# Editing a minibinder against a lytic cellulose monooxygenase

The target, a C4-dehydrogenating lytic cellulose monooxygenase from *Ascobolus immersus* RN42: MKVAATALVVLASASQAFAHYRFNQLIANGQTYPDGKYIRKWTPYYWNGPIEDVSLPDIRCNANPQTADGTVDVAAGSTVGFRVDQDVIHPGPYTAYLAKAPTDINNWDGNGDWFKIWEQGPTAISSSGISWDMANREWTFKIPASTPSGQYLLRFEHIGLHGASNTNGAQFYMSCAQINVTGGGNGRPGPTIKFPGGYKATDPGVKINIYWPVPTQYIIPGPAVWRG

The starting design, an 83-residue minibinder with three helices: MEFSDKELDLIEDLSFPTEDFLNYLEETDPDELTDEKFEEVKEVFFKQSAKLIANFKNAEPIKEKFEKEFLKEYEEIRKEKKQ

Predicted starting complex, target first:
């Protein structure tokens, strides 16, 4: 019984979910593109709340995303990333995935094979808690040099774990950008997962009490990073 | 003064650990809750709440309120578990 938490819930229940965030700017080619440029804008685009149900199509590229206003060329091996419109203050990991479009990306909804190219987890785990990097507004990483050339969705994600001890308590924030990888190689990306389908509500990195008892490890959801 | 959007996020982020810590104490067999264990739980709660506010401006009044309510419930549970 959660009798002891009732008074504190009264404080929390006065809040509306307000200070959420959007990964609204693609970083590539040595620049930060304008708000929404090359991003599959979800509906409504001003909404900055999380996705909580990992079984819905929304887990892929947010709710009802529309085709981006273009697809930007990026070289294999080059640095890409995202900037957020507000501070990310919830503890949790970051992930980045690619999925190659089987046809013209403008005619594809992203229902394909997603491979992870980057992740960032806790900075430390000790008996007193899990530490996270909480100060960033930009995250960058490389497209692996051996990535086959072609059109991809680039999915960037943060998972807020502050309420994740409850099933469906994890909060997923993600954006998908349209990129065309040029100068690629003969890599064989994998392992792959589907969105939805690749995350389960009960996965150890999705349903987890990060506070007490303090976990001895954190398993970032999804497959191992493909490094090229 | 109303809470800013960031202050509301802090309230949310402090609420969950406060619940998780207190629920552990409520749900754990009294035979397993030594005085040493009670002190450890309290120490870790305060360490974690201090880390949570590091990225918030003007967070101390909110943190202090949660810590006060935590201690109130903590002491009540501790009395009950000791009989």
């Amino acid at each position: 019984m959660k009798v002891a938490a009732t008074a504190l819930v009264v404080l929390a229940s006065a809040s509306q979910a307000f200070a959420h965030y959007r990964f609204n700017q693609l970083i590539a080619n040595g620049q930060t593109y304008p708000d929404g440029k090359y991003i599959r804008k979800w509906t409504p685009y001003y909404w900055n709340g999380p996705i909580e149900d990992v079984s819905l199509p929304d887990i892929r590229c947010n709710a009802n995303p529309q085709t981006a206003d273009g697809t930007v060329d990026v070289a294999a091996g080059s640095t890409v990333g995202f900037r957020v419109d507000q501070d990310v203050i919830h503890p949790g990991p970051y992930t980045a995935y690619l999925a190659k479009a089987p046809t013209d990306i403008n005619n594809w909804d992203g229902n394909g094979d997603w491979f992870k190219i980057w992740e960032q987890g806790p900075t430390a785990i000790s008996s007193s808690g899990i530490s996270w990097d909480m100060a960033n507004r930009e995250w960058t990483f490389k497209i692996p040099a051996s990535t086959p050339s072609g059109q991809y969705l680039l999915r960037f994600e943060h998972i807020g774990l502050h309420g994740a001890s409850n099933t469906n308590g994890a909060q997923f924030y993600m954006s998908c950008a349209q990129i065309n990888v040029t100068g690629g190689g003969n890599g064989r990306p994998g392992p792959t997962i589907k969105f939805p389908g690749g995350y389960k509500a009960t996965d150890p990195g999705v349903k987890i009490n990060i506070y007490w008892p303090v976990p001895t490890q954190y398993i970032i959801p999804g497959p191992a990073v493909w490094r090229g | 003064m109303e809470f800013s959007d960031k202050e509301l996020d802090l309230i949310e982020d402090l609420s969950f650990p406060t619940e998780d810590f207190l629920n552990y104490l409520e749900e754990t067999d009294p035979d397993e809750l030594t005085d040493e264990k009670f002190e450890e739980v309290k120490e870790v709660f305060f360490k974690q709440s201090a880390k949570l506010i590091a990225n918030f401006k003007n967070a101390e009044p909110i943190k202090e309120k949660f810590e006060k309510e935590f201690l109130k419930e903590y002491e009540e549970i501790r009395k009950e578990k000791k009989q």

The site takes in the target's N-terminal helix, the loops around Ile89 and His162, the stretch from Ser127 to Ser131, and a loop bearing Tyr211, Trp212 and Pro213. The binder's first helix runs across most of it, the second lies by the serines and Trp212, and the third meets the N-terminal helix. Every structure here, and every gain, loss or tie, is computed rather than measured.

## 1. Phe56Met and Phe66Tyr

Binder Phe56, in a loop, rests on target Ile89, while Phe66 in the third helix lies against target Leu8. The predicted effect of replacing them is strongly negative, and the variant cannot be placed on the target with confidence. Losing a rigid ring or adding a hydroxyl to a greasy contact could be responsible, but there are no reliable contacts to check. The starting sequence remains the working design.

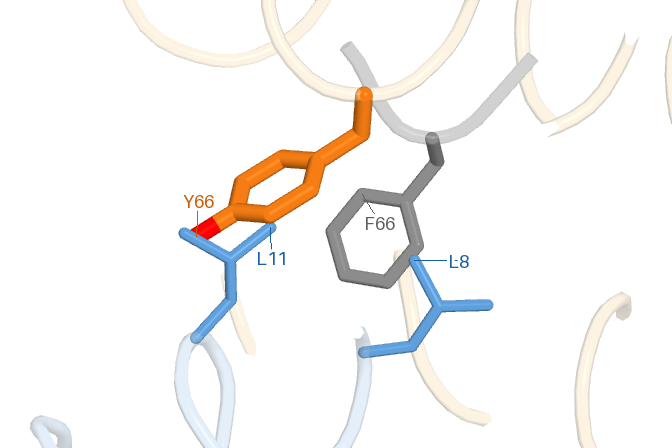
Phe66Tyr, laid onto the earlier design's pose near target Leu8 and Leu11, with the old side chain gray, the new one orange and target residues blue. Dashes in these pictures mark polar contacts in a single prediction; a bond that most other predictions lack is treated as absent in the text.

## 2. Phe21His and Tyr24Trp

Both positions are in the first helix, Phe21 against target Tyr211 and Trp212, and Tyr24 against target Trp212 and Pro213. The pair is predicted to be harmless but no improvement, and is not kept. Each new ring keeps its predecessor's partners, although binder Glu12 loses its hydrogen bonds to target His162 and Gln171. This patch seems able to accept some exchange of one flat ring for another.

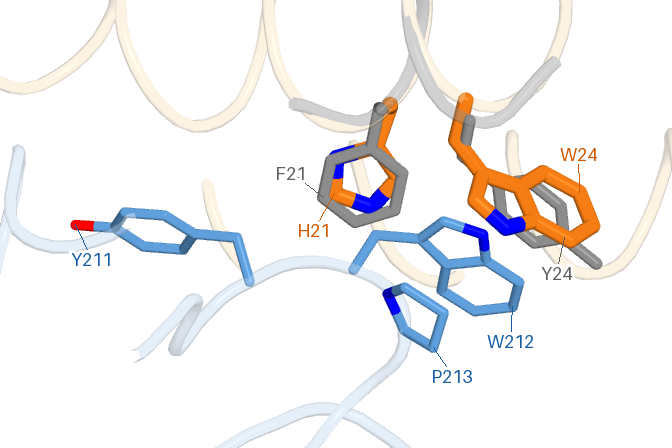
Phe21His and Tyr24Trp beside target Tyr211, Trp212 and Pro213.

## 3. Lys6Glu and Phe21Asn

Binder Lys6 forms a salt bridge with target Asp87, and Phe21 sits against the target's Tyr211 and Trp212. This variant is a much poorer predicted binder, with no dependable pose. Reversing the charge would break the bridge, and a small amide cannot cover two aromatic side chains as phenylalanine does. Either could explain the result.

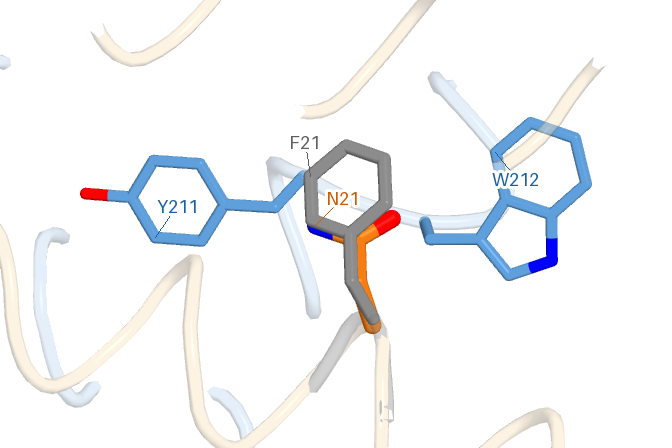
Phe21Asn with target Tyr211 and Trp212.

## 4. Glu19Arg and Glu26Val

In the first helix, Glu19 leans on target Val9 and Glu26 grazes target Met1. Predicted binding is essentially unchanged, so the working design stands. Arg19 only brushes target Val9 and Asn166, while Val26 settles against Met1. Neither acid appears essential.

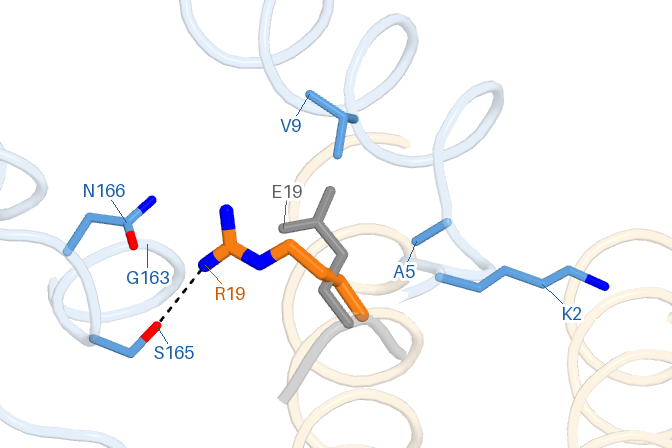
Glu19Arg among target residues including Val9 and Asn166.

## 5. Asp9Gln and Phe16Leu

Binder Asp9 touches target Ala19 and Ile89, and Phe16 covers target His162 and Gly163. Together the edits are predicted to diminish binding sharply. The longer Gln9 reaches target His20, Ile89 and His90, and Leu16 keeps the old partners, but binder Lys51 loses its hydrogen bond to target Ser131. That distant change suggests the binder sits a little differently, though either edit could be the cause.

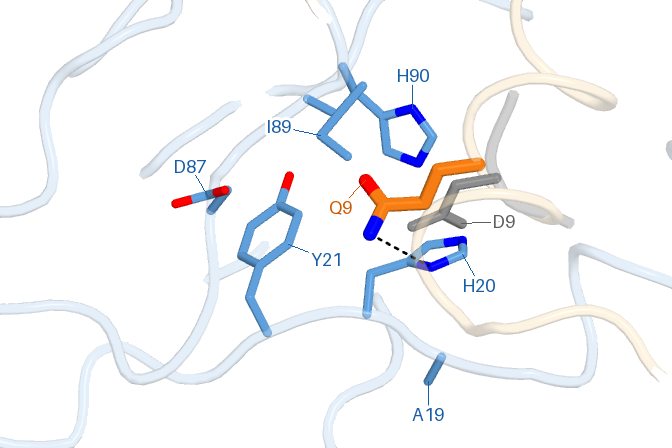
Asp9Gln with target Ala19, His20, Ile89 and His90 nearby.

## 6. Ser15Met and Thr18Met

These small first-helix residues skim the target's N-terminal helix, Ser15 at Leu8 and Ala12, and Thr18 at Leu8. The predicted effect is neutral, and neither edit is retained. The methionines find no lasting contact with the target, so their extra hydrophobic surface apparently goes unused.

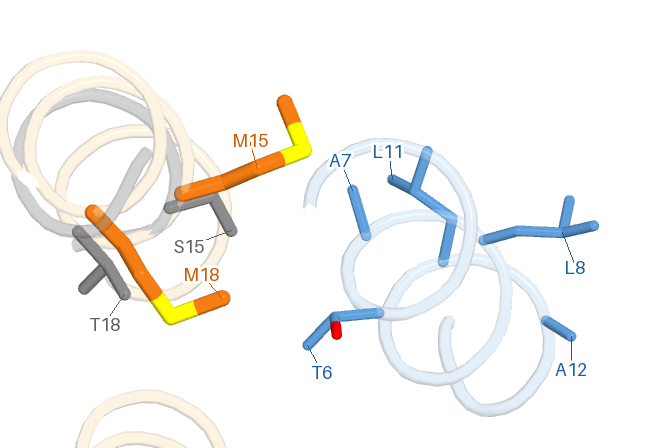
Ser15Met and Thr18Met near target Leu8, Leu11 and Ala12.

## 7. Phe16Val and Phe66His

Binder Phe16 lies over target His162 and Gly163, and Phe66 meets target Leu8. The result is a poorer predicted binder. Val16 makes only glancing contact with target Ala12, His162 and Gly163, and His66 no longer holds on to the target. Valine is probably too short and histidine too polar for these places, though their shares cannot be separated.

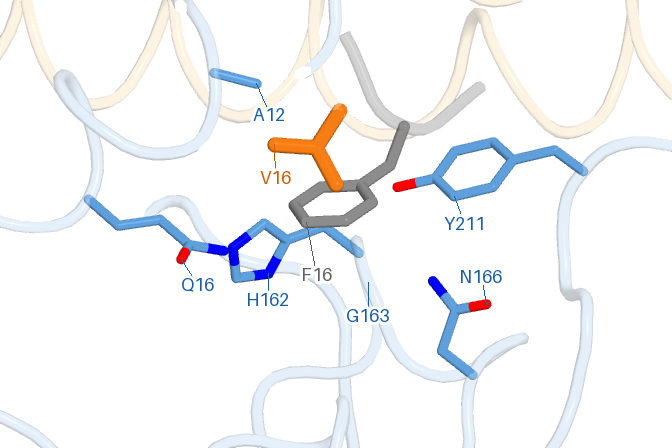
Phe16Val with target Ala12, His162 and Gly163 among its neighbors.

## 8. Asp20Ala and Leu52Ile

Binder Asp20 hydrogen-bonds to target Ser165 and touches Asn209, whereas Leu52, in the second helix, has no regular partner on the target. These edits are predicted to boost binding, and both enter the working design.

Ala20 now nestles against target Tyr211, and binder Phe16 reaches that ring too. Ile52 stays off the interface. The gain comes despite the loss of the Ser165 hydrogen bond and of the salt bridge between binder Lys6 and target Asp87. A small, helix-friendly methyl group may let the helix close around Tyr211 without the cost of burying a charge, although Ile52 could also help from within the binder.

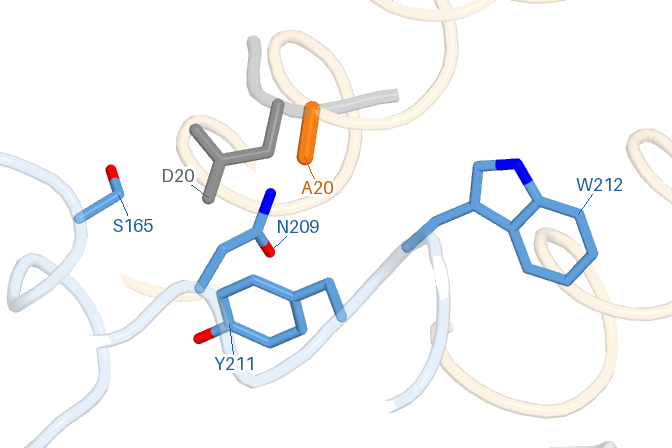
Asp20Ala beside target Ser165, Asn209, Tyr211 and Trp212.

## 9. Phe16His and Phe21Tyr

Binder Phe16 now spans target His162, Gly163 and Tyr211, with Phe21 against target Tyr211 and Trp212. The change is predicted to be very harmful. Tyr21 keeps its partners and adds a hydrogen bond to the backbone of Tyr211, but binder His16 and Ala20 are both out of contact with that residue, and binder Tyr24 leaves target Pro213. The new bond seems poor compensation for looser packing along this loop.

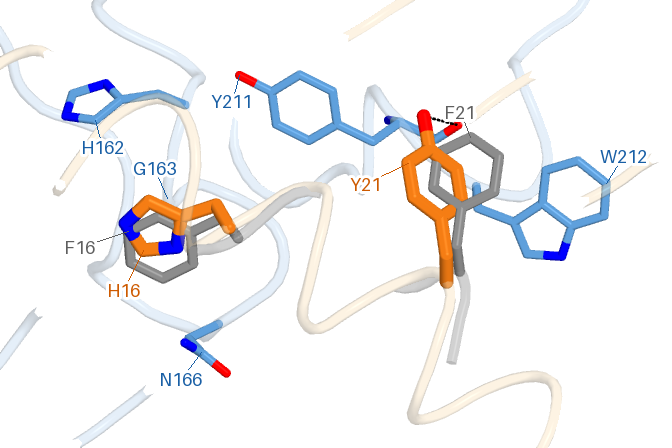
Phe16His and Phe21Tyr with target His162, Gly163, Tyr211 and Trp212.

## 10. Val41Phe and Val44Met

Both second-helix valines contact target Trp212, and Val44 also touches target Ser128. Predicted binding falls steeply. The larger side chains still reach Trp212, and Met44 meets target Ser127, but binder Phe16, Ala20 and Phe21 all lose target Tyr211. The added bulk probably props the first helix away from the tyrosine.

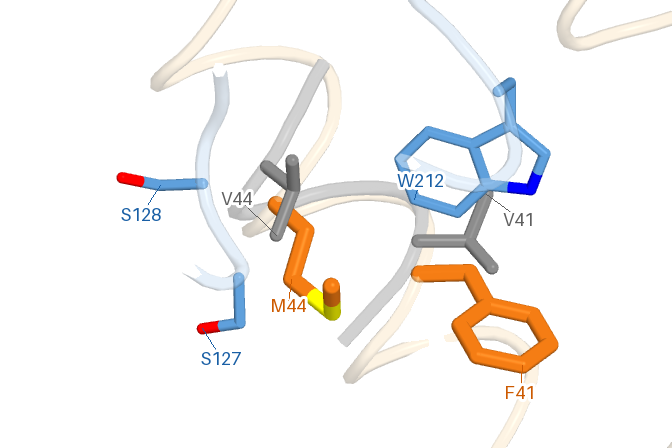
Val41Phe and Val44Met around target Ser127, Ser128 and Trp212.

## 11. Phe16Glu and Glu26Asn

Binder Phe16 bridges target His162, Gly163 and Tyr211, while Glu26 lightly touches target Met1. The predicted effect is negative. Glu16 keeps the same neighbors and Asn26 skims the target's N-terminus, but binder Ala20 parts from Tyr211. A carboxylate may be a poor substitute for a ring here even when it reaches the same residues, though Asn26 may contribute.

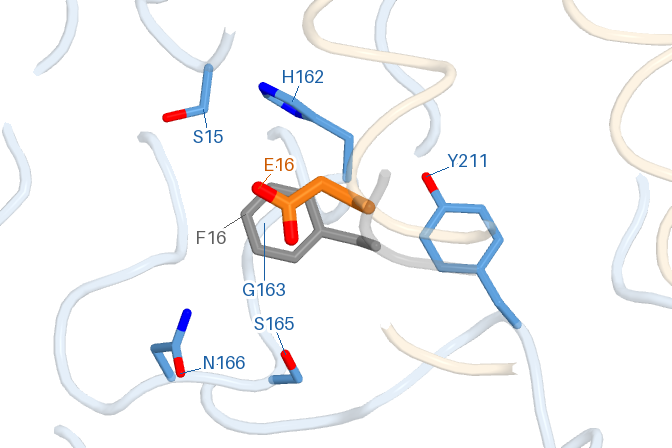
Phe16Glu near target His162, Gly163 and Tyr211.

## 12. Lys6Glu and Phe16Tyr

Binder Lys6, its salt bridge gone, only grazes target Ala19 and Gln86. Phe16 still rests on target His162, Gly163 and Tyr211. This variant is a better predicted binder and becomes the working design.

Glu6 lies against target Phe18, and Tyr16 keeps all of the phenylalanine's partners. Binder Asp9 and Asn55 gain hydrogen bonds to the backbone of target Ala19 and Ile89, respectively. Tyrosine preserves the broad ring that this spot seems to suit, but the credit cannot be divided between the edits. Lys6Glu also appeared in step 3, where there was still a salt bridge to lose and Phe21 was replaced alongside it.

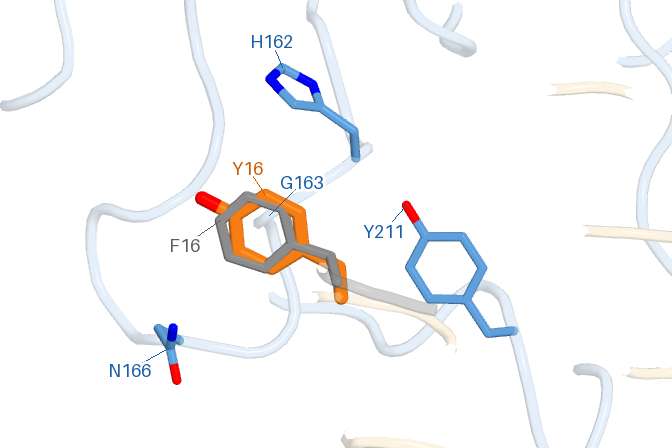
Phe16Tyr with target His162, Gly163, Asn166 and Tyr211.

## 13. Glu6Pro and Leu22Pro

In the first helix, Glu6 touches target Phe18, and Leu22 has no consistent target contact. The prolines are predicted to be harmful. Neither engages the target, and the backbone hydrogen bonds gained in step 12 disappear. Proline lacks the amide hydrogen that a helix relies on, so distortion is plausible, especially at position 22, well inside the helix.

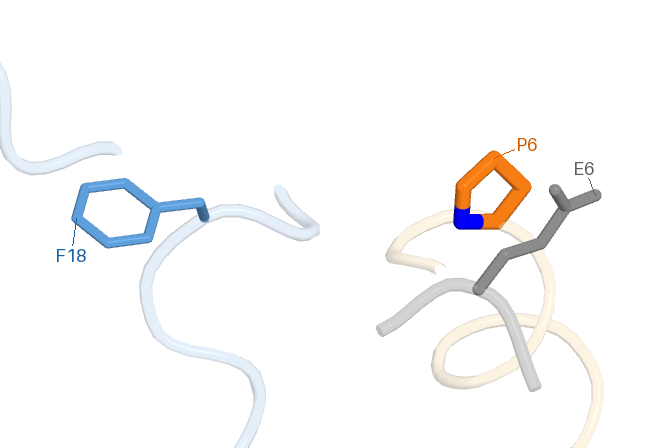
Glu6Pro beside target Phe18.

## 14. Phe21Val and Glu69Asp

Binder Phe21 contacts target Tyr211 and Trp212, while Glu69 in the third helix now stands clear of the target. The edits are predicted to diminish binding. Val21 holds only Trp212, and Asp69 just brushes target Leu8. Binder Ala20 also loses Tyr211, and binder Gln48 loses its hydrogen bond to the backbone of target Ser128. The ring at 21 probably helps seat the residues around it.

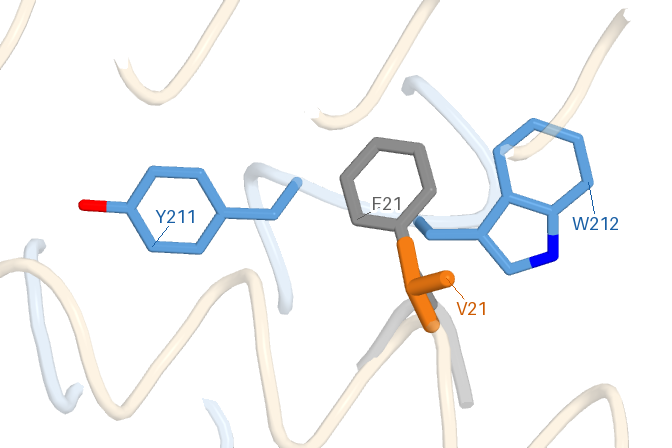
Phe21Val next to target Tyr211 and Trp212.

## 15. Glu26Ala and Glu73Ser

Binder Glu26 now lies against target Lys2, and Glu73, in the third helix, makes no persistent contact. The predicted effect is negligible, and the working design is unchanged. Ala26 grazes target Met1, and Ser73 remains unengaged. As in step 4, the acid at 26 looks dispensable.

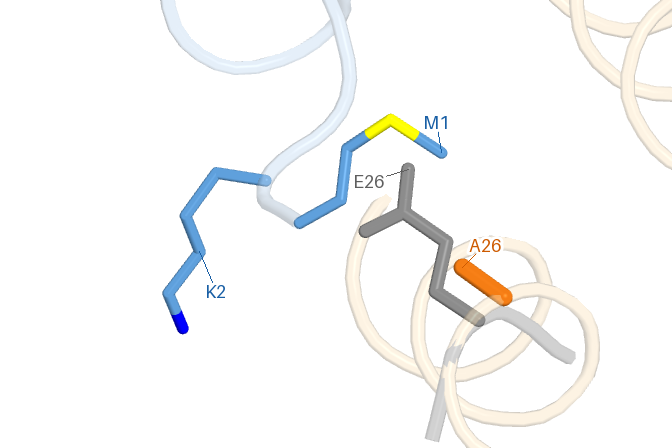
Glu26Ala near target Met1 and Lys2.

## 16. Phe21Asn and Lys37Glu

Binder Phe21 sits against target Tyr211 and Trp212, and Lys37 in the second helix touches Trp212 only faintly. The variant is a far poorer predicted binder, and its placement on the target is uncertain. Phe21Asn has now accompanied this outcome with two different companion edits, which makes it the likelier cause, though it is never tested alone.

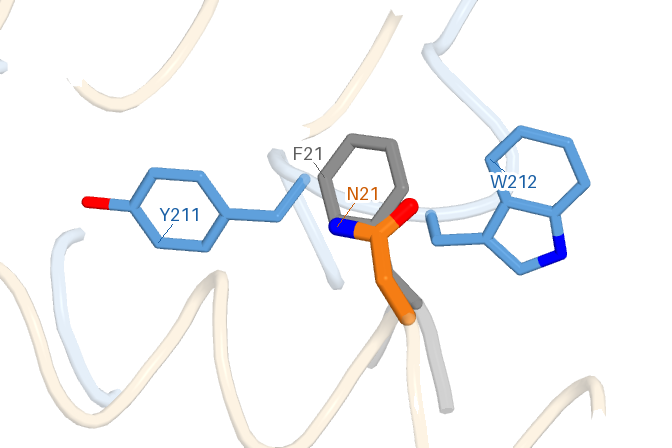
Phe21Asn shown with target Tyr211 and Trp212.

## 17. Pro17Leu and Phe21Ile

Binder Pro17 and Phe21 both contact target Tyr211, and Phe21 also meets Trp212. Here the predicted effect is strongly negative. Leu17 stays on Tyr211, but Ile21 retains only a slight touch on Trp212. Binder Tyr16 loses Tyr211, and binder Tyr24 loses target Pro213. Hydrophobicity alone seems insufficient at 21, and removing the proline may also reshape the helix.

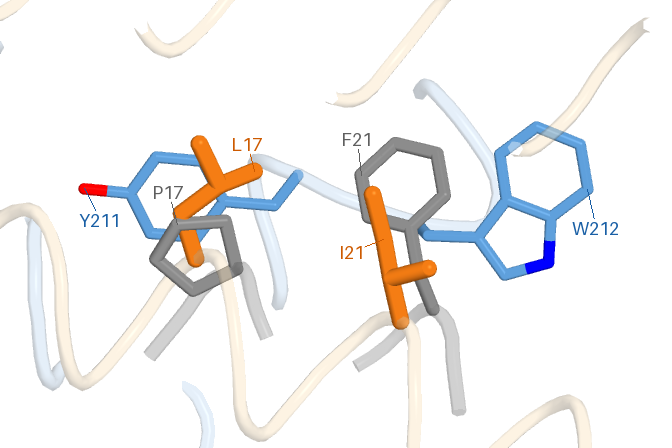
Pro17Leu and Phe21Ile by target Tyr211 and Trp212.

## 18. Glu26Asn and Asn55Asp

Binder Glu26 rests against target Lys2. Asn55, in the second helix, touches target Ile89 and hydrogen-bonds to its backbone. This pair is predicted to be harmful. Asn26 keeps a faint contact with Lys2, while Asp55 leaves Ile89 and merely skims target Met134. Aspartate cannot donate a hydrogen bond as asparagine does, which may explain the loss. Position 26 tolerated valine and alanine, but both variants with asparagine there fared worse, so that edit cannot be cleared.

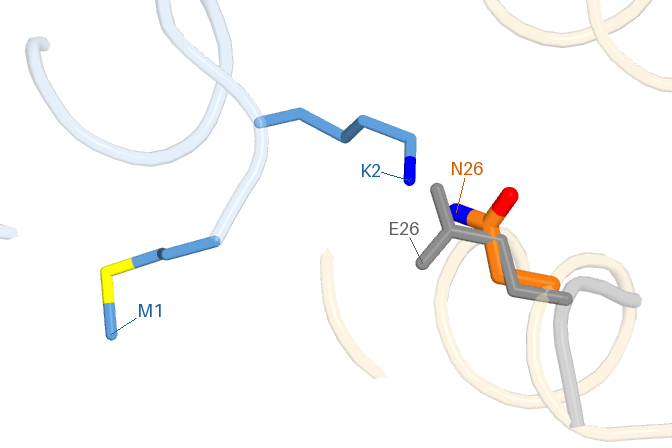
Glu26Asn with target Met1 and Lys2.

## What this target wants

The best design is the one from step 12, carrying Lys6Glu, Phe16Tyr, Asp20Ala and Leu52Ile. It is a far better predicted binder than the start, and its interface is modelled with confidence.

Its sequence: MEFSDEELDLIEDLSYPTEAFLNYLEETDPDELTDEKFEEVKEVFFKQSAKIIANFKNAEPIKEKFEKEFLKEYEEIRKEKKQ

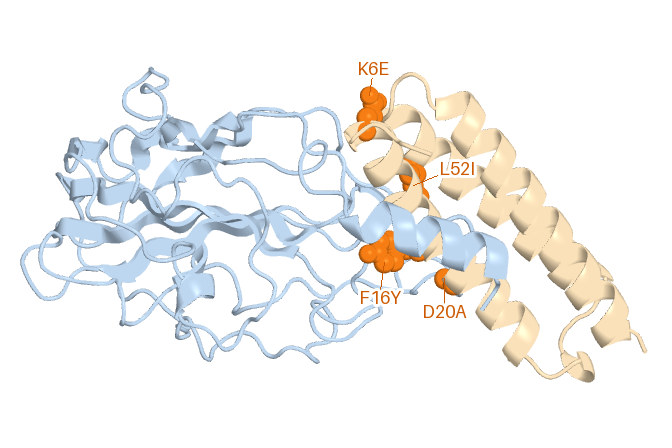
The whole final complex, with the target pale blue, the binder pale orange and side chains that differ from the start as orange spheres.

The predictions favor a close fit around target Tyr211 and Trp212, with the caution that every edit was tested in a pair. On the binder, they favor tyrosine or phenylalanine at 16, proline at 17, a small nonpolar residue at 20 and a large ring at 24. Position 21 does best with phenylalanine, although histidine is tolerated alongside Trp24. Compact valines at 41 and 44 appear to leave room for this arrangement.

Around that core, binder Asp9, Asp13, Gln48, Lys51 and Asn55 supply modelled hydrogen bonds. Phe56 covers target Phe18 and Ile89, and Phe66 covers target Leu8. Binder positions 15, 18, 19 and 73 look permissive.

The predictions argue against aliphatic or small polar replacements for the rings at 16 and 21, extra bulk beside target Trp212, new prolines in the first helix and an acid at 55. They also favor keeping the packing around target Tyr211 over adding a hydrogen bond at its expense.